Side-chain swaps in a nanobody against a PABC domain

The target, a PABC domain-containing protein from Bilateria (possibly a single domain of it): GRTVGGMVPAPVIEPAVHIKGQEPLTPSMLAAAPLLEQKQLLGERLYPLIQALHPNLAGKITGMLLEIDNSELLHMLESPESLHAKVEEAVAVLQAHQAKETSPKK

The starting nanobody: QVQLVESGGGLVQAGGSLRLSCAASGFTLDIYAVHWYRQAPGKEREWVAAISWFGGRTHYADSVKGRFTISRDNAKNTVYLQMNSLKPEDTAVYYCNVFDWPGPSGLTPYWGQGTQVTVSA

Predicted complex (target, then binder):
């Protein structure tokens, strides 16, 4: 049969939006996915870069940085200087959090 | 255990105001962005507002800009949504949420149970 509708293309085109971490993530690949999946794709690329800088905090830092606008996150993936600056900012916030925080309940 | 609990919903006349709260227990909010979503009966959950962990940056859906204000009080481990000039189309269950990235396994959302807001004409 024909492609569905001339109105609006379906936003989910193929499973390939879950792209392995070494492949470049382009703006058009990102824009084809729902927002939550967009954050997942960005996090998959950011996590190993952040892990190289802070192995024990990578998850927390990745989660903190994902709240940045996706266009800025894409720039950070291409610019180590931009990424390092935001990681340092997140580490400072996380350290201040730990200094104020009662231990997590255990 | 980790929980988010929304409160402050209720019945209000059009043009009125409500303030919603999202209180966290079992973890602290100061390193998380906090989002508000809403869901009307028979509709998909839609994003409403967010407040970041850094710089106090706030973001709003176009449908609520100028009417709703999100704020955080880290000392009380709580985020607020001040809703002014309410309209019947704001009627929905309002949910707060945070996202975490607990390791290589990826994005993990945490949701509250929601609070009902009903705006009468």
């Amino acid at each position: 049969g024909r492609t569905v509708g001339g109105m609006v293309p379906a936003p989910v085109i193929e499973p390939a939006v879950h792209i392995k971490g070494q492949e470049p993530l382009t703006p058009s690949m990102l824009a084809a996915a729902p927002l939550l999946e967009q954050k997942q794709l960005l996090g998959e690329r950011l996590y190993p870069l952040i892990q190289a800088l802070h192995p024990n905090l990578a998850g927390k830092i990745t989660g903190m940085l994902l709240e940045i606008d996706n266009s800025e996150l894409l720039h950070m993936l291409e610019s180590p200087e931009s990424l390092h600056a935001k990681v340092e900012e997140a580490v400072a916030v996380l350290q201040a959090h730990q200094a104020k925080e009662t231990s997590p309940k255990k | 255990q980790v929980q988010l609990v929304e409160s402050g919903g209720g019945l209000v006349q059009a043009g009125g105001s409500l303030r919603l709260s999202c209180a966290a227990s079992g973890f602290t909010l100061d390193i998380y962005a906090v989002h508000w979503y809403r869901q009307a009966p028979g509709k998909e959950r839609e994003w409403v507002a967010a407040i970041s962990w850094f710089g106090g940056r706030t973001h709003y859906a176009d449908s609520v800009k100028g009417r709703f204000t999100i704020s955080r009080d880290n000392a009380k481990n709580t985020v607020y949504l001040q809703m002014n000039s309410l309209k019947p189309e704001d009627t929905a269950v309002y949910y707060c949420n945070v996202f975490d990235w607990p390791g290589p396994s990826g994005l993990t959302p945490y949701w509250g149970q929601g609070t009902q807001v009903t705006v009468s004409a």

The site is mostly helical. It includes the target's nonpolar L36, M64, I68, V93 and L94, charged K60, E67 and E72, and a stretch from H97 to E101. Numbering is sequential along each chain, rather than by an antibody scheme, and every swap is in the binder. All structures and outcomes here are computed, not measured. Each design is made from, and compared with, the best so far, called the working design.

Q: Binder I31 in CDR1 lies against target K60, M64, L94 and H97. In CDR3, P104 rests on target Y47, which G103 only grazes. What does I31L+G103A+P104T do?

A: Predicted affinity falls, and the starting design stays. The variant cannot be placed reliably on the target, so contacts cannot show which swap is responsible.

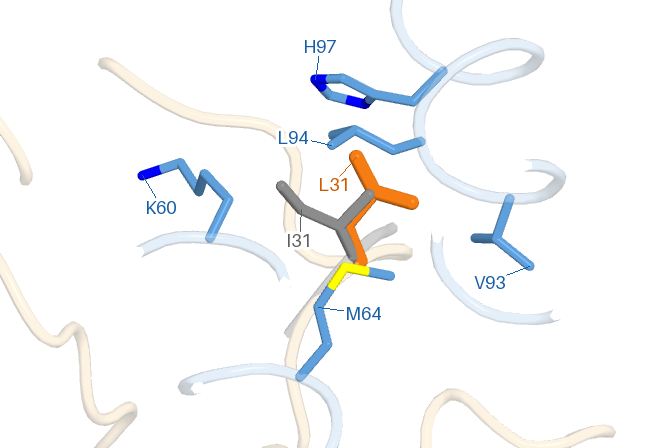
I31L overlaid on the earlier pose, with the old side chain gray, the new one orange, and target K60, M64, V93, L94 and H97 blue. Only one of the repeated predictions is pictured each time, with dashes for its possible hydrogen bonds; only those that persist from model to model count as bonds in the text.

Q: Binder F99 in CDR3 touches target L36. How does F99R fare?

A: Predicted affinity rises, and F99R enters the working design. The arginine forms a salt bridge with target E67, which probably outweighs the old nonpolar contact.

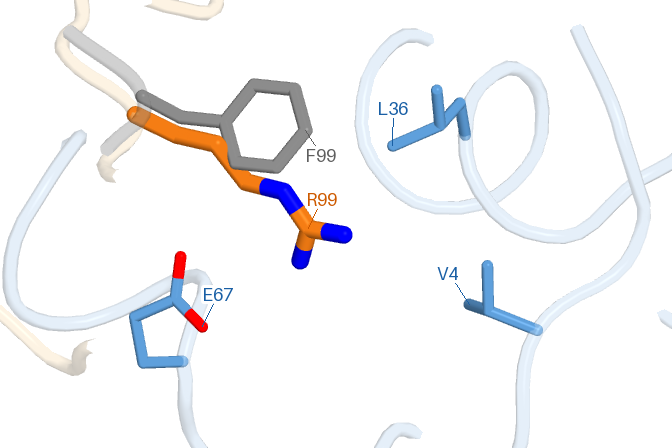
F99R with target V4, L36 and E67.

Q: Binder W53 in CDR2 hydrogen-bonds to the backbone of target M64 and packs against M64, A90 and V93. What follows from W53Y?

A: It scores below the working design. Tyrosine keeps only the M64 packing, and the pose shifts, breaking contacts that include binder R57's salt bridge to target E72. The smaller ring seems unable to span this patch.

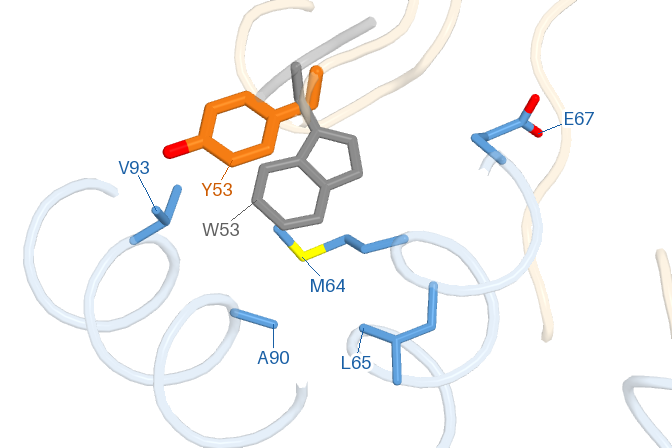
W53Y with target M64, A90 and V93.

Q: Binder I31 now touches target K60, M64, V93, L94 and H97. What happens with I31V?

A: Computed binding goes down. Valine, one carbon smaller, reaches only target M64 and H97. Binder W53 gains a contact with target E67, but that apparently cannot offset the looser packing.

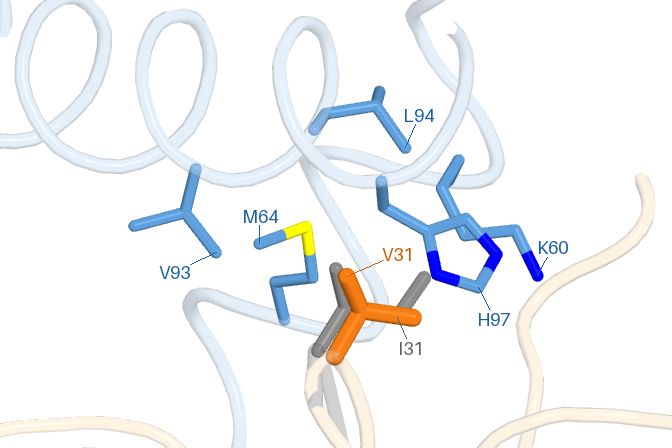
I31V among target K60, M64, V93, L94 and H97.

Q: Binder W53 covers the patch around target M64, F54 touches target I68, and R99 pairs with target E67. What does W53Y+F54D+R99E do?

A: Predicted affinity falls sharply, and no trustworthy pose emerges. Losing aromatic surface while adding negative charges near target E67 is a plausible cause, though the swaps cannot be separated.

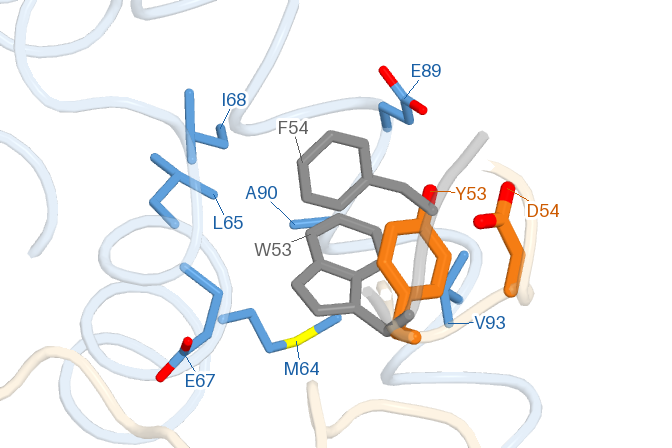
W53Y and F54D overlaid on the earlier pose, with target M64, E67, I68 and V93.

Q: Binder R57 in CDR2 forms a salt bridge with target E72 but also sits near the positive target K86. How does R57Q compare?

A: Predicted affinity decreases. Glutamine finds no lasting contact, suggesting that the salt bridge is worth more than relief from the nearby like charge.

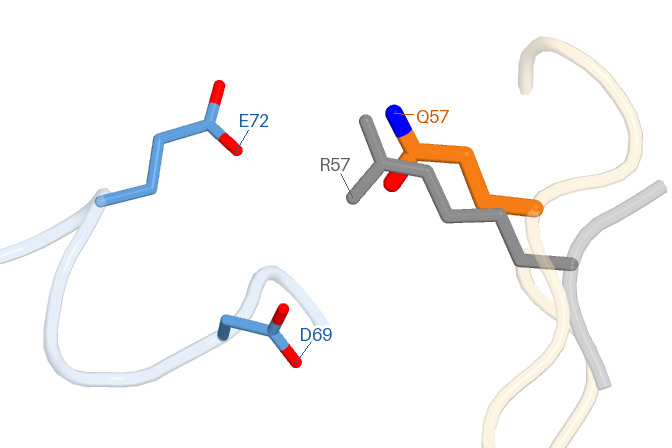
R57Q with target D69 and E72.

Q: Binder A33 in CDR1 rests against target E67. What is the effect of A33G?

A: Computed binding goes up, and the swap is kept. Glycine hardly reaches E67, while binder W53 now packs against it and R99 loses its salt bridge. Removing the methyl group may let E67 settle against the tryptophan.

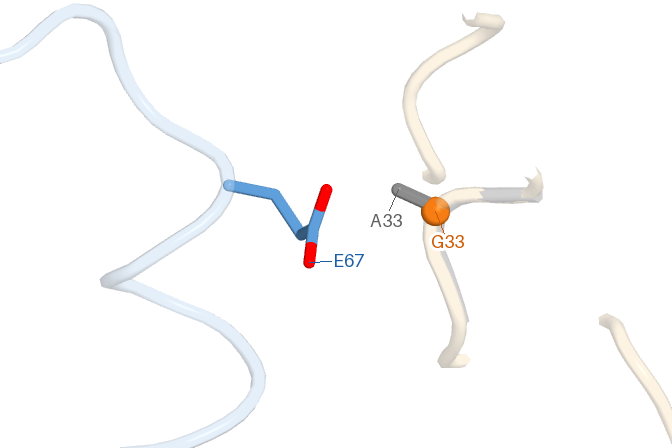
A33G beside target E67.

Q: Binder W53 now touches target E67 as well as M64, A90 and V93. What does W53Y do in this setting?

A: It is predicted to destabilize the complex greatly. Tyrosine touches only M64, without the hydrogen bond, and binder F54 loses contact with target E67. The tryptophan probably helps position its aromatic neighbour.

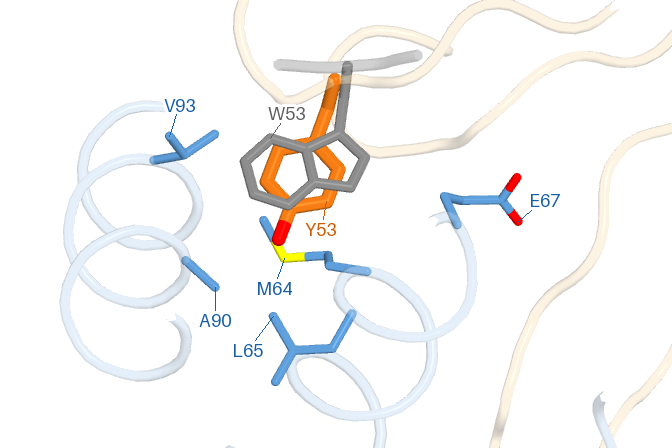
W53Y with target M64, E67, A90 and V93.

Q: Binder S105 in CDR3 just brushes target Q40. How does S105L fare?

A: It scores below the working design. Leucine brushes Q40 just as lightly, so the contacts do not explain the loss.

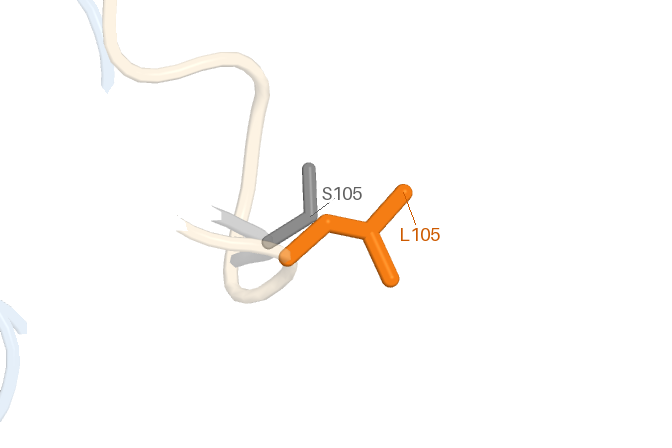
S105L, with no target residue near enough to draw.

Q: Binder T28 in CDR1 hydrogen-bonds to target E101, while T108 and P109 in CDR3 have no consistent partner. What about T28S+T108V+P109I?

A: Predicted affinity increases, and all three swaps carry forward. In a shifted pose, S28 makes a backbone hydrogen bond with target E101, V108 stays unengaged, and I109 meets target L36. That nonpolar contact may help, but this design does not isolate it.

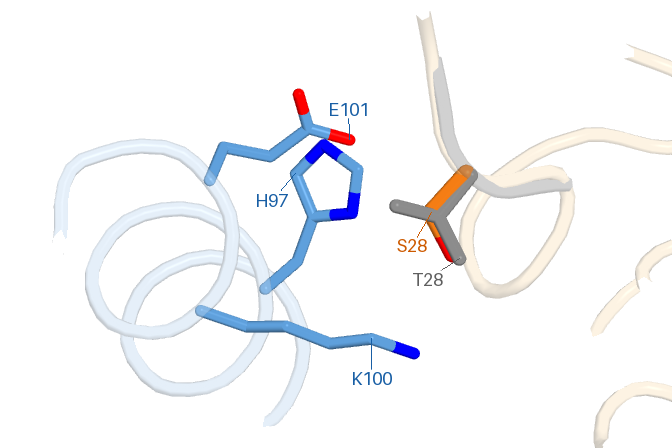
T28S with target H97, K100 and E101, the old binder overlaid on the new pose.

Q: Binder W53 sits on the target's M64 patch, R57 pairs with target E72, and D100 both packs and pairs with target K60. What does W53Y+R57K+D100E do?

A: Computed binding goes down. The pose moves, Y53 touches only target M64 and V93, K57 pairs with target D69 instead, and E100 keeps the K60 bridge. Its earlier results make W53Y a likely contributor.

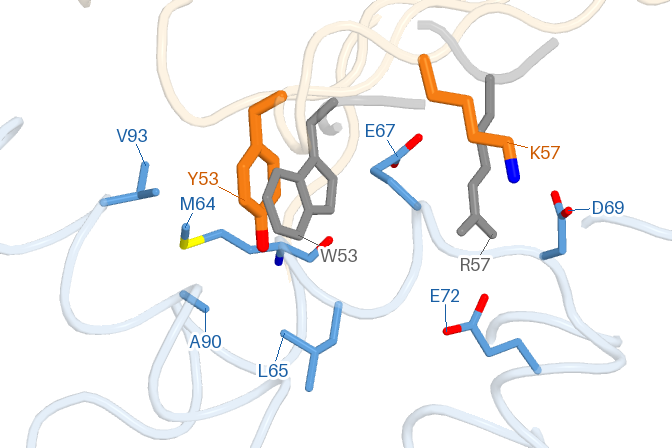
W53Y and R57K with target M64, D69, E72 and V93.

Q: Binder F54 in CDR2 lies across target E67 and I68. What happens with F54D alone?

A: Predicted affinity falls. Aspartate holds no stable contact, and binder W53 loses its packing on target E67. A short, negative side chain probably suits neither the nonpolar I68 nor the acidic E67.

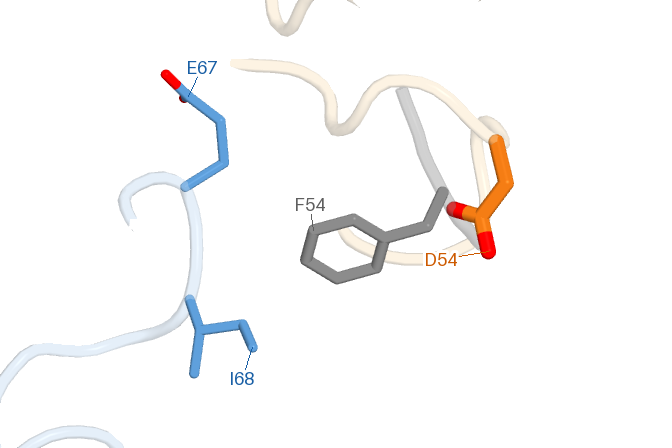
F54D beside target E67 and I68.

Q: Binder W53 still bonds to the target M64 backbone and touches M64, E67, A90 and V93. With S28, V108 and I109 in the binder, how does W53Y alone fare?

A: It scores far below the working design. Tyrosine keeps the hydrogen bond this time but loses target E67 and A90, and binder S28, I31 and F54 also give up contacts. The bond alone appears insufficient without tryptophan's broad ring.

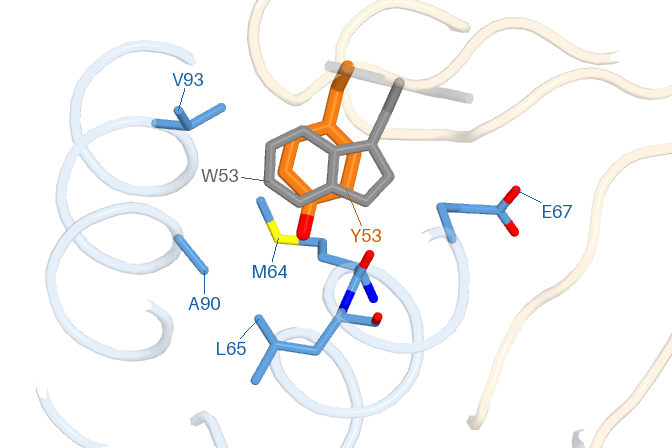
W53Y among target M64, E67, A90 and V93.

Q: Binder W101 in CDR3 nestles among target Q40, G43, E44, Y47, G59, T62 and L66. Binder G106 skims target Q40, and G26 in CDR1 has no regular contact. What does G26F+W101F+G106S do?

A: Predicted affinity is essentially unchanged, so the swaps are not kept. F101 retains the tryptophan's partners except target G59, while F26 and S106 add no contacts. Binder S105 gains target E44, and S28 loses its bond to target E101. Phenylalanine seems adequate here, though opposing effects could be cancelling.

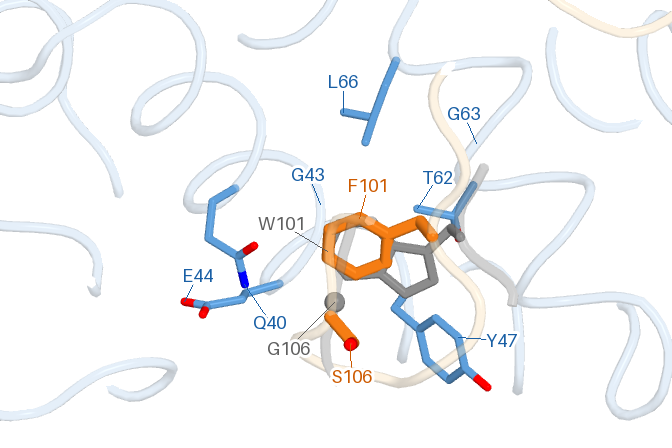
W101F and G106S with target Q40, E44, Y47, T62 and L66.

Q: Binder I109 leans on target L36. What is the effect of I109N?

A: Predicted affinity decreases steeply. The pose shifts, and asparagine only grazes target V8, P9 and L36. Since it is similar in size but polar, nonpolar packing is probably what matters here.

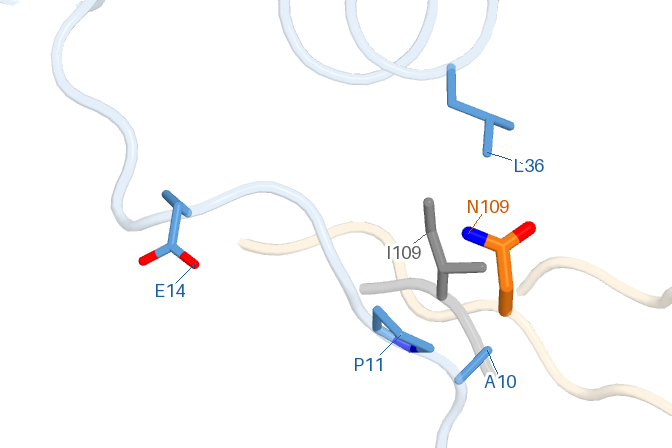
I109N with target A10, P11, E14 and L36.

Q: Binder S28 has a backbone hydrogen bond with target E101, and binder D100 packs and pairs with target K60. How does S28I+D100E compare?

A: The pair is predicted to stabilize the complex, and both swaps are kept. I28 trades the hydrogen bond for packing along target H97, K100 and E101. Binder E100 retains the K60 salt bridge, while R99 loses a contact with target L36. Isoleucine's wider packing may explain the gain, but neither swap is tested alone.

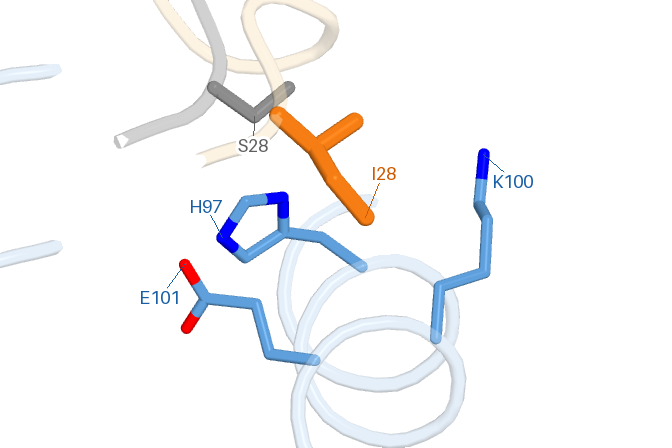
S28I with target H97, K100 and E101.

The best design overall carries T28I+A33G+F99R+D100E+T108V+P109I. It scores far above the start, and its interface is predicted with confidence.

Its sequence: QVQLVESGGGLVQAGGSLRLSCAASGFILDIYGVHWYRQAPGKEREWVAAISWFGGRTHYADSVKGRFTISRDNAKNTVYLQMNSLKPEDTAVYYCNVREWPGPSGLVIYWGQGTQVTVSA

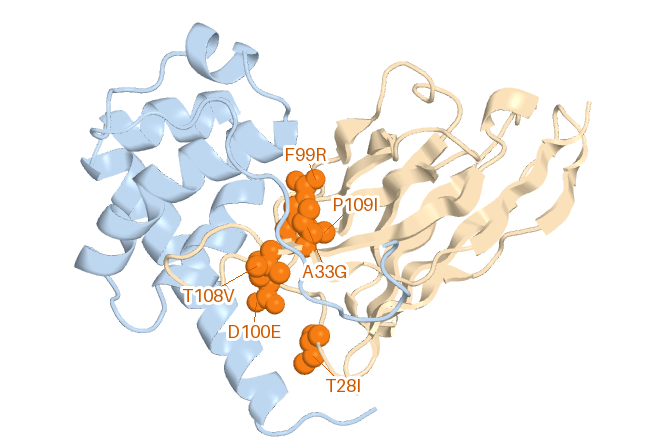
The whole final complex, with the target pale blue, the binder pale orange, and side chains that differ from the start as orange spheres.

Against this target, the predictions favor broad nonpolar packing. In CDR2, that means tryptophan at binder position 53 over target M64, A90 and V93, with phenylalanine at 54 against target E67 and I68. Isoleucine suits position 31, by target M64 and L94, and position 109, by target L36. An aromatic ring at 101 fills the site beside target Y47, where phenylalanine may serve as well as tryptophan. Glycine is favored over alanine at 33, and arginine over phenylalanine at 99, although that arginine's salt bridge does not persist. Isoleucine at 28 is supported only together with D100E.

Around this packing, the models favor complementary charges: binder R57 facing target E72, an acid at binder 100 facing target K60, and binder D30 facing target K100. Binder Y32, H35 and H59 hydrogen-bond to target K60, E67 and D69 respectively, though these, like D30, are never varied.

The predictions argue most strongly against tyrosine at 53 and asparagine at 109, and also against valine at 31, aspartate at 54, glutamine at 57 and leucine at 105.